The nanobody in this study covers a largely greasy patch on a phosphopantetheine attachment domain protein from Coriobacteriales. Short helices and the loops beside them present methionine, isoleucine, valine and proline side chains, with serines and a few charged residues among them. All the structures here are predicted, and every verdict on binding comes from scoring those models rather than from an experiment.

Target sequence: MDEIKEQVRDMLQEILPDVDIDNTDDLVGSGAIDSMTSIMLVSAIEDEFEVRVSPLEMTPDNFASVDSIAALIERLLDE

Starting nanobody: EVQLVESGGGLVQAGGSLRLFCAASGFTVSDYDIAWLRQAPGKRREWVALINDGGRLFYADSVKDRFTISRDNAKNTVSLQMNSLKPEDTAIYFCARIEFIEPDLWGQGTQVTVSS

Modelled complex:
């Protein structure tokens, strides 16, 4: 989990260089992540963790924070 | 009421081309982000291309330089030009309307089969 969170944070910093990831409570609701950046993030997740992120996982709850994204990845790895 | 309808699918030989259309009813396509996705047998549905409401484009790496997404506001359609088709492009292709990051409206899908 902690290693996954660090990797997610690094991915978010690359994709969203102008966003303070650590101080943004809701990445989707704040507008920090939009449709294009969410797909860029999914592509990075799929490449790094060798998982597939179904479009049905593209929900505000799943993508709201480093913690929620890491939890999604951990769930996909256990499938 | 509101719907998306895909068309243009079919059987095509490898190396060939095909153009898909996504017709919207009950809403204006230029007000939303619209995406093409696909689902191959036994696989999860995956992103193919997206056009946002401002006209910016995204493509999956696997289709980049071969596929082109475009929008026709006068016809209220989004289309996907697929060139240099490969057997691995065989799938049901869906268009979807995106609300924030979430697909909230799907078409029924159109089958594309690429024979070798």
């Amino acid at each position: 989990m902690d290693e996954i969170k660090e990797q997610v944070r690094d991915m978010l910093q690359e994709i969203l260089p102008d966003v303070d990831i650590d101080n943004t409570d809701d990445l989707v609701g704040s507008g920090a992540i939009d449709s294009m950046t969410s797909i860029m993030l999914v592509s990075a997740i799929e490449d790094e963790f060798e998982v597939r992120v179904s479009p049905l996982e593209m929900t505000p709850d799943n993508f709201a924070s480093v913690d929620s994204i890491a939890a999604l990845i951990e769930r996909l790895l256990d499938e | 009421e509101v719907q998306l309808v895909e068309s243009g699918g079919g059987l095509v030989q490898a190396g060939g081309s095909l153009r898909l259309f996504c017709a919207a009813s009950g809403f204006t396509v230029s007000d939303y982000d619209i995406a093409w996705l696909r689902q191959a047998p036994g696989k999860r549905r995956e992103w193919v291309a997206l056009i946002n409401d401002g006209g910016r484009l995204f493509y999956a790496d696997s289709v980049k330089d071969r596929f082109t997404i475009s929008r026709d506001n006068a016809k209220n359609t989004v289309s996907l030009q697929m060139n240099s088709l490969k057997p691995e492009d065989t799938a049901i292709y869906f268009c979807a309307r995106i609300e924030f990051i979430e697909p909230d409206l799907w078409g029924q899908g159109t089958q594309v089969t690429v024979s070798s």

Residues are numbered sequentially along each chain, without an antibody numbering scheme. In the starting model, the binder's CDR1 hydrogen-bonds to target Ser35, CDR2 covers target Met36 and Ile39, and CDR3 reaches target Val28, Phe63 and their neighbours. Framework residues gather around target Pro55. Each candidate is made from the best design so far, the incumbent, and judged against it.

What does p.Glu102Thr do in CDR3? The binder's glutamate starts out resting against target Thr59.

Result: The candidate is superior by the score and becomes the incumbent. Thr102 makes a hydrogen bond to the backbone of target Met58. A short side chain with a hydroxyl probably suits this loop better than a long, charged one that has no salt bridge to make.

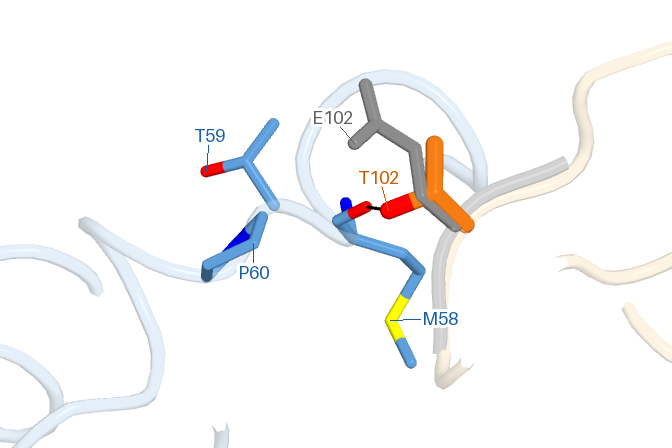
The p.Glu102Thr swap beside target Met58, Thr59 and Pro60, with the old side chain gray, the new one orange and the target's residues blue. Dashes in these pictures mark polar contacts in a single prediction; the text follows the consensus of the predictions, so the two can differ.

How does CDR2 respond to p.Leu50Tyr? The leucine sits against target Met36 and Ile39.

Result: The modelled interaction gets much weaker, and Leu50 stays. The variant has no reliable predicted placement on the target, so its contacts cannot be read. A rigid, hydroxyl-bearing ring may be too bulky for the space between CDR2 and this helix.

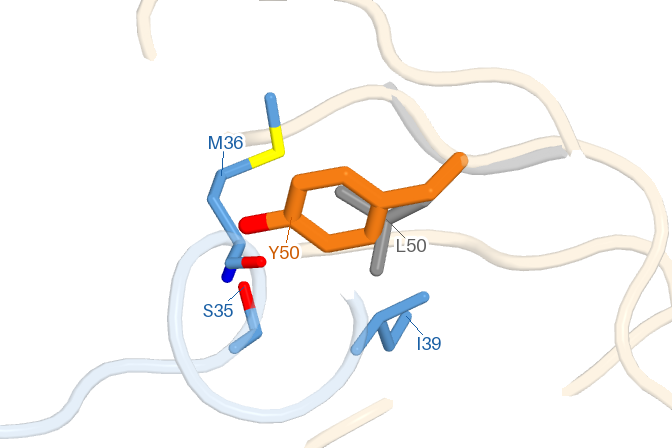
The p.Leu50Tyr variant laid onto the earlier design's pose, with target Ser35, Met36 and Ile39.

What comes of p.Phe100Pro? This CDR3 phenylalanine only grazes target Asp34 and Ser35.

Result: The swap strengthens the modelled interaction and is carried forward. Pro100 is just as peripheral, brushing target Val28 and Ser35, so direct contacts do not explain the gain. Possibly the loop settles more easily without a large, little-used ring.

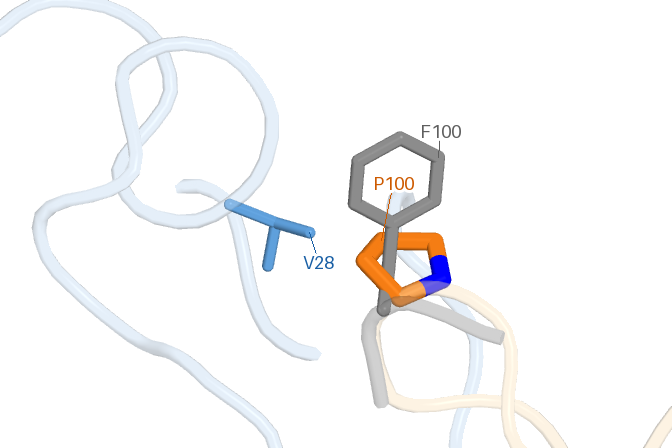
The p.Phe100Pro swap near target Val28.

Does p.Thr102Val change the picture? The binder's threonine holds the hydrogen bond to the backbone of target Met58, and valine is nearly the same shape, with a methyl in place of the hydroxyl.

Result: By the score, this candidate is far inferior, so Thr102 remains. Valine lies against target Met58 but cannot make the bond. Other contacts shift too: binder Pro100, Ile101 and Pro103 pick up target Val28, Ser35 and Pro55 respectively, while binder Arg45 leaves Pro55 and Ile101 leaves Thr59. With shape so well matched, the missing hydroxyl is the likely cause.

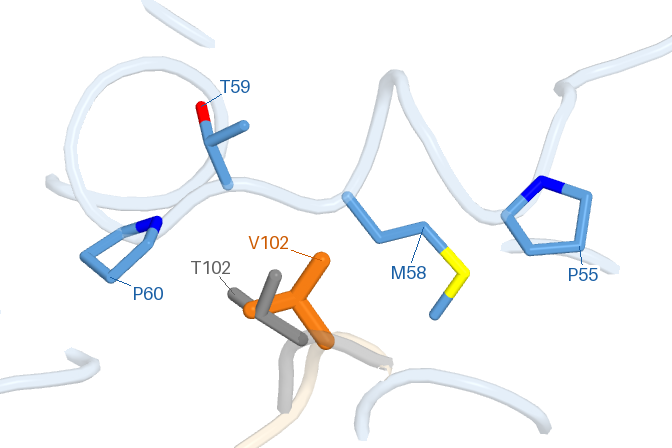
The p.Thr102Val swap with target Pro55, Met58, Thr59 and Pro60.

What about p.Leu57Thr, in CDR2? The leucine makes only glancing contact with target Met36.

Result: The score is essentially unchanged, and the incumbent keeps its leucine. Threonine skims target Met36 in the same way, which suggests that this position contributes little directly.

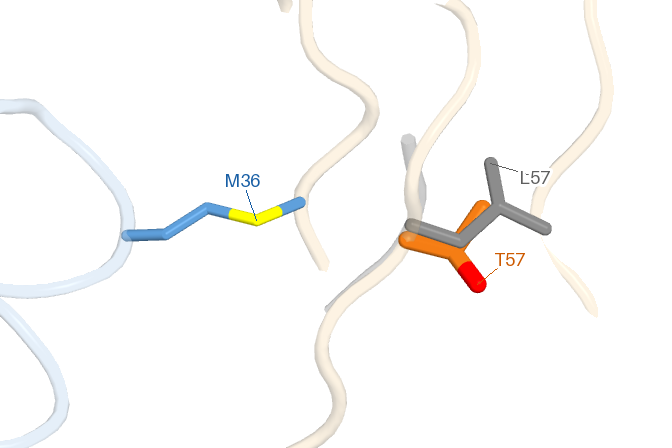
The p.Leu57Thr swap near target Met36.

How do p.Phe58Trp and p.Pro100Thr fare together? In the incumbent, binder Phe58 leans on target Ile39, and binder Pro100 lightly touches target Val28 and Ser35.

Result: The pair is superior by the score, and both swaps are kept. Trp58 spans target Met36 as well as Ile39, while Thr100 stays at the edge, close to target Val28, Asp34 and Ser35. Binder Trp47 loses its contact with target Pro55. Broader hydrophobic cover of the helix is a plausible benefit, but the credit cannot be divided between swaps made together.

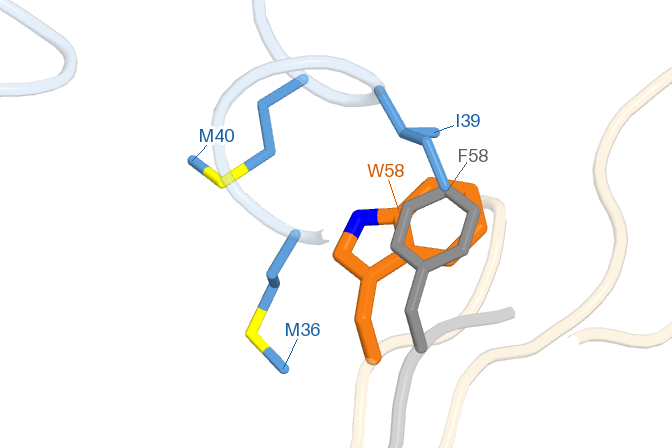
The p.Phe58Trp swap with target Met36, Ile39 and Met40.

What happens with p.Ile101Leu, which moves a branch of the side chain without changing its size? This CDR3 isoleucine nestles among target Val28, Asp34, Ser38, Met58, Thr59 and Phe63.

Result: The modelled interaction weakens sharply, and the swap is dropped. Leucine keeps most of those neighbours, trading target Asp34 for Pro60. Binder Trp47 regains target Pro55, but binder Asp61 comes near target Asp47, bringing negative charges together. The contacts alone hardly explain so large a fall. Isoleucine's branch next to the backbone may be important for fitting the pocket or shaping the loop.

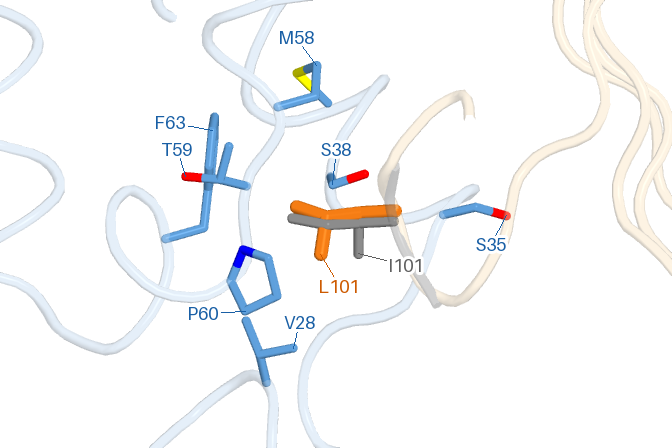
The p.Ile101Leu swap among target Val28, Ser35, Ser38, Met58, Thr59, Pro60 and Phe63.

And p.Ile101Gln? It puts a polar amide in place of the same isoleucine, whose neighbours include target Val28, Met58 and Phe63.

Result: This candidate is far inferior by the score, and Ile101 stays. The prediction finds no convincing way to seat the binder. Glutamine lacks isoleucine's branched shape, and its amide would probably give up water without finding good partners among these hydrophobic residues.

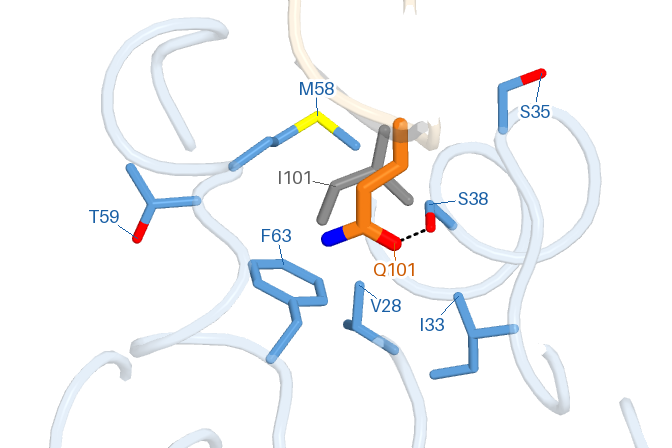
The p.Ile101Gln swap with target Val28, Ile33, Ser35, Ser38, Met58, Thr59 and Phe63.

What if p.Leu50Phe accompanies p.Ile101Gln? Binder Leu50 now touches target Ser35 and Met36, and binder Ile101 occupies its pocket beside target Val28 and Phe63.

Result: The modelled interaction is much weaker, and neither swap is adopted. The binding arrangement is again too uncertain to interpret. Glutamine alone already causes a large drop, so this says little about Phe50, except that it offers no rescue.

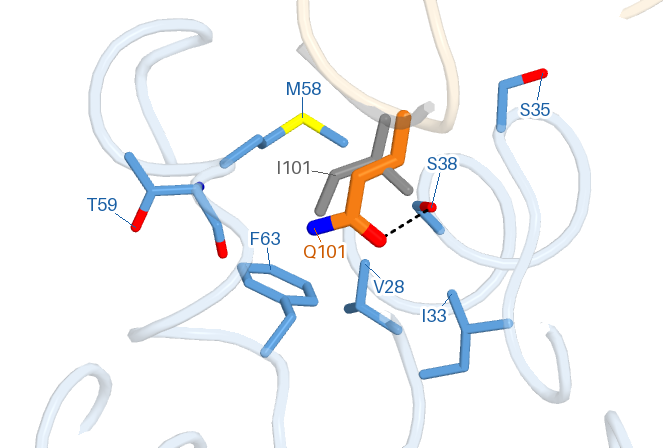
The p.Ile101Gln half of the pair, with target Val28, Ile33, Ser35, Ser38, Met58, Thr59 and Phe63.

Where does p.Pro103Tyr lead? This CDR3 proline is only just within reach of target Pro55 and Met58.

Result: The modelled interaction gets stronger, giving a new incumbent. Tyr103 lies against target Met58, and an aromatic face is a good partner for methionine, which probably helps. Binder Trp47 gains target Val42 and Pro55, and the backbone of binder Thr100 hydrogen-bonds to that of target Ser35. The bond from binder Thr102 to target Met58 disappears, so a design can evidently improve without it.

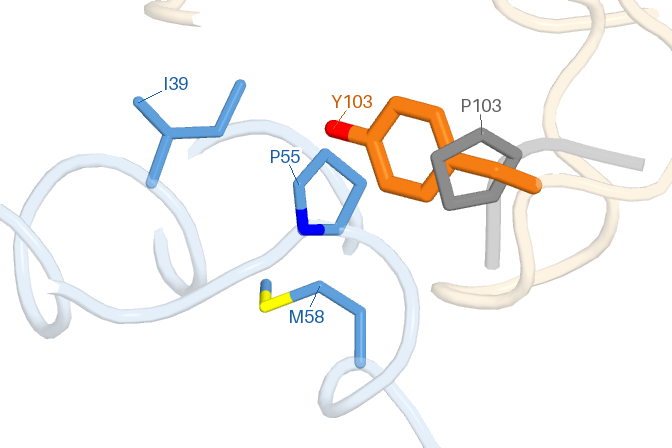
The p.Pro103Tyr swap with target Ile39, Pro55 and Met58.

How does p.Ile101Leu behave with Tyr103 in place? The binder's isoleucine now contacts target Val28, Asp34, Ser38, Met58, Thr59, Pro60 and Phe63.

Result: The score puts it far below the incumbent, which stands. This time the model cannot position the nanobody with confidence. The likeliest reading is again that the site needs a particular shape as well as hydrophobicity.

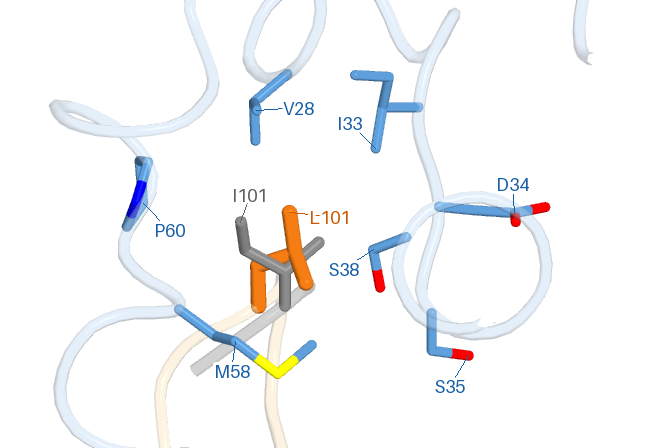
The p.Ile101Leu swap with target Val28, Ile33, Asp34, Ser35, Ser38, Met58 and Pro60.

What is the effect of combining p.Leu57Val with p.Tyr103Arg? Binder Leu57 scarcely meets target Met36, whereas binder Tyr103 rests on target Met58.

Result: The combination is far inferior by the score and is discarded. Val57 remains marginal, and Arg103 only brushes target Leu56. Binder Trp47 loses target Val42, binder Ile98 loses target Ser35, and the backbone bond between binder Thr100 and Ser35 is gone. Arginine is the likelier culprit, since it replaces a well-packed ring with a charge and position 57 tolerated threonine, but neither swap is tested alone.

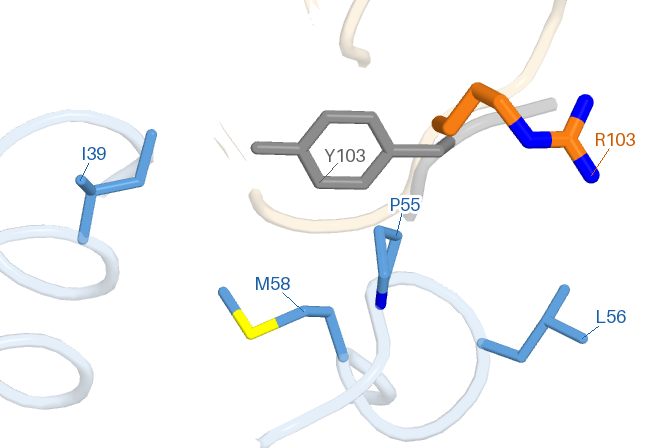
The p.Tyr103Arg swap with target Ile39, Pro55, Leu56 and Met58.

How does p.Ile101Tyr turn out? It brings an aromatic ring to where the binder's isoleucine sits among target Val28, Met58, Pro60, Phe63 and nearby polar residues.

Result: A large weakening of the modelled interaction leaves the incumbent in place. No trustworthy complex emerges. A pocket that seems to distinguish isoleucine from leucine is unlikely to accommodate a long, flat ring.

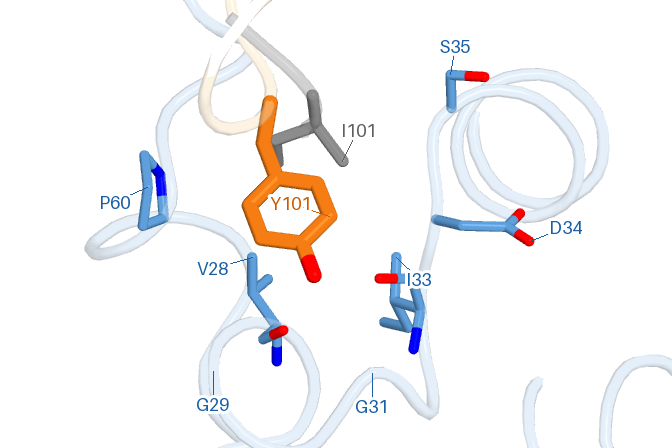
The p.Ile101Tyr variant laid onto the earlier design's pose, with target Val28, Gly29, Gly31, Ile33, Asp34, Ser35 and Pro60.

Back in CDR2, what does p.Trp58Met do? The tryptophan covers target Met36 and Ile39.

Result: This candidate is superior by the score and takes over as incumbent. Binder Met58 keeps both contacts and adds target Met40, perhaps because a flexible chain follows the helix surface more closely than a ring. Binder Thr102 recovers its hydrogen bond to the backbone of target Met58, and binder Tyr103 reaches target Pro55. The gain comes even though binder Trp47 loses target Val42, Pro55 and Met58.

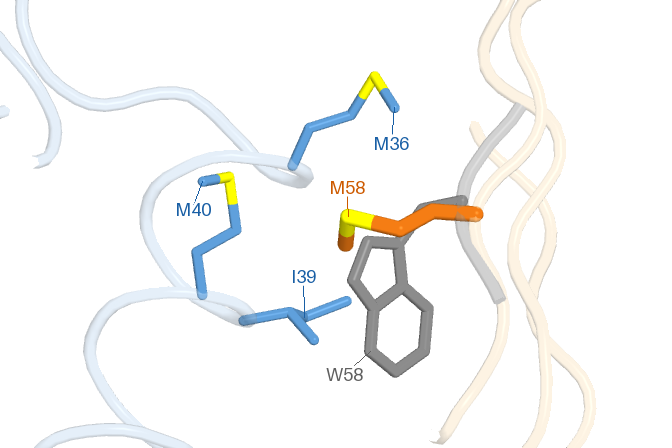
The p.Trp58Met swap with target Met36, Ile39 and Met40.

What follows from p.Tyr103Pro, which restores the starting residue? The binder's tyrosine now lies across target Pro55 and Met58.

Result: The modelled interaction becomes much weaker, so Tyr103 is retained. Proline hardly reaches either residue, and binder Ile98 loses target Ser35. This single reversal supports the idea that the ring's packing accounts for its advantage.

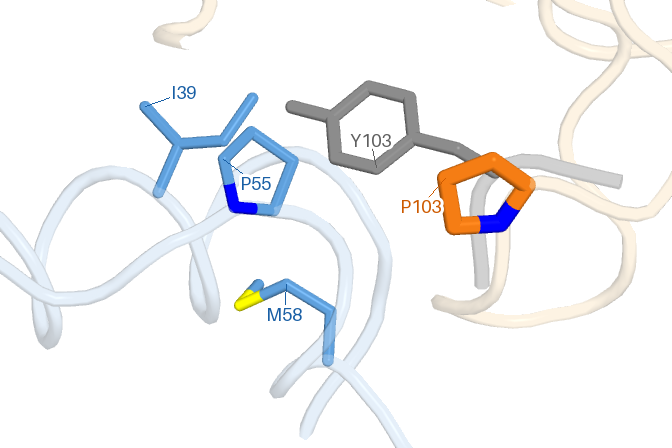
The p.Tyr103Pro swap with target Ile39, Pro55 and Met58.

What does p.Thr100Trp bring to CDR3? The threonine side chain sits on the fringe of target Val28, Asp34 and Ser35.

Result: The candidate is inferior by the score, and Thr100 stays. Tryptophan extends toward target Gly29 and Gly31 as well, but all its contacts remain light. As with the starting phenylalanine, a big ring seems to find no snug place here.

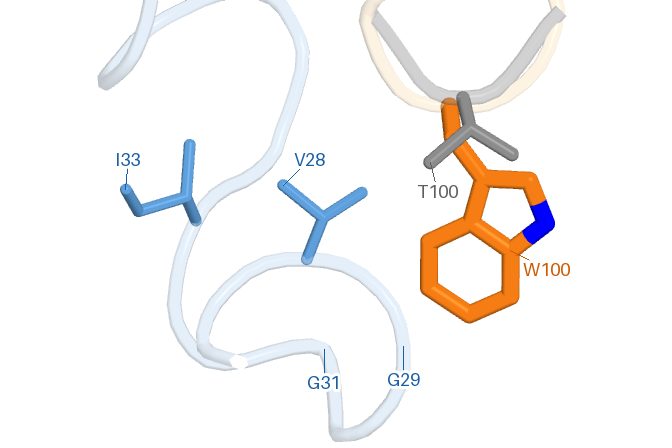
The p.Thr100Trp swap with target Val28, Gly29, Gly31 and Ile33.

How does p.Ile101Leu perform now that the binder carries Met58? The isoleucine touches target Val28, Ile33, Asp34, Ser38, Met58, Thr59 and Phe63.

Result: It is far inferior by the score, and the incumbent holds. Leucine keeps target Val28, Ile33, Asp34 and Ser38 but loses Met58, Thr59 and Phe63. Binder Ile98 picks up target Met58, while binder Thr102 loses its hydrogen bond. Leucine appears to engage only one side of the pocket here, consistent with a poorer fit in every background tested.

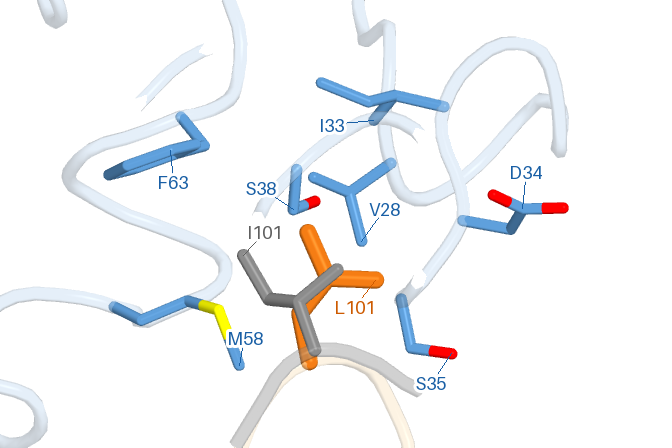
The p.Ile101Leu swap with target Val28, Ile33, Asp34, Ser35, Ser38, Met58 and Phe63.

The best design overall is therefore the incumbent established by p.Trp58Met. It differs from the start by p.Phe58Met, p.Phe100Thr, p.Glu102Thr and p.Pro103Tyr. It is far superior to the starting nanobody by the score, and its interface is predicted with confidence.

Final nanobody: EVQLVESGGGLVQAGGSLRLFCAASGFTVSDYDIAWLRQAPGKRREWVALINDGGRLMYADSVKDRFTISRDNAKNTVSLQMNSLKPEDTAIYFCARIETITYDLWGQGTQVTVSS

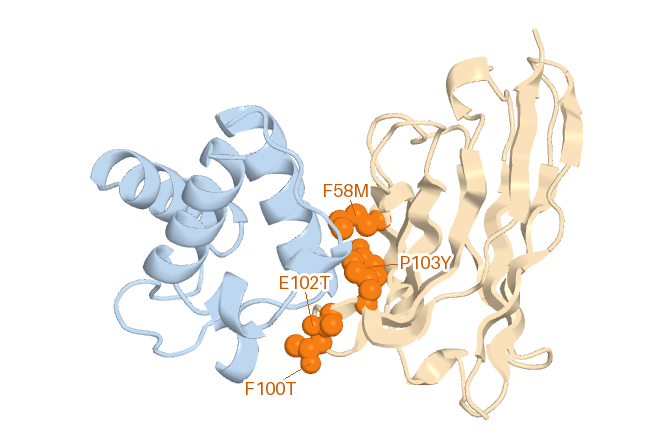
The whole final complex, with the target pale blue, the binder pale orange and the side chains that differ from the start as orange spheres.

So what does this target want from a binder? Above all, the predictions favor isoleucine at binder position 101, in the pocket lined by target Val28, Met58 and Phe63. Beside it they favor threonine at 102, whose hydroxyl can reach the backbone of target Met58, and tyrosine at 103, covering target Pro55 and Met58. In CDR2 they favor leucine at 50 and a flexible, hydrophobic methionine at 58, against the helix bearing target Met36, Ile39 and Met40. Binder Asp33 on target Ser35, and binder Leu37, Arg45 and Trp106 around target Pro55, complete the core of the modelled interface, though none is varied here.

At the edges, the predictions favor a small residue at binder position 100 and show no preference between leucine and threonine at 57. They argue against leucine, glutamine or tyrosine at 101, tyrosine at 50, large rings at 100, valine or glutamate at 102, and proline or, less certainly, arginine at 103.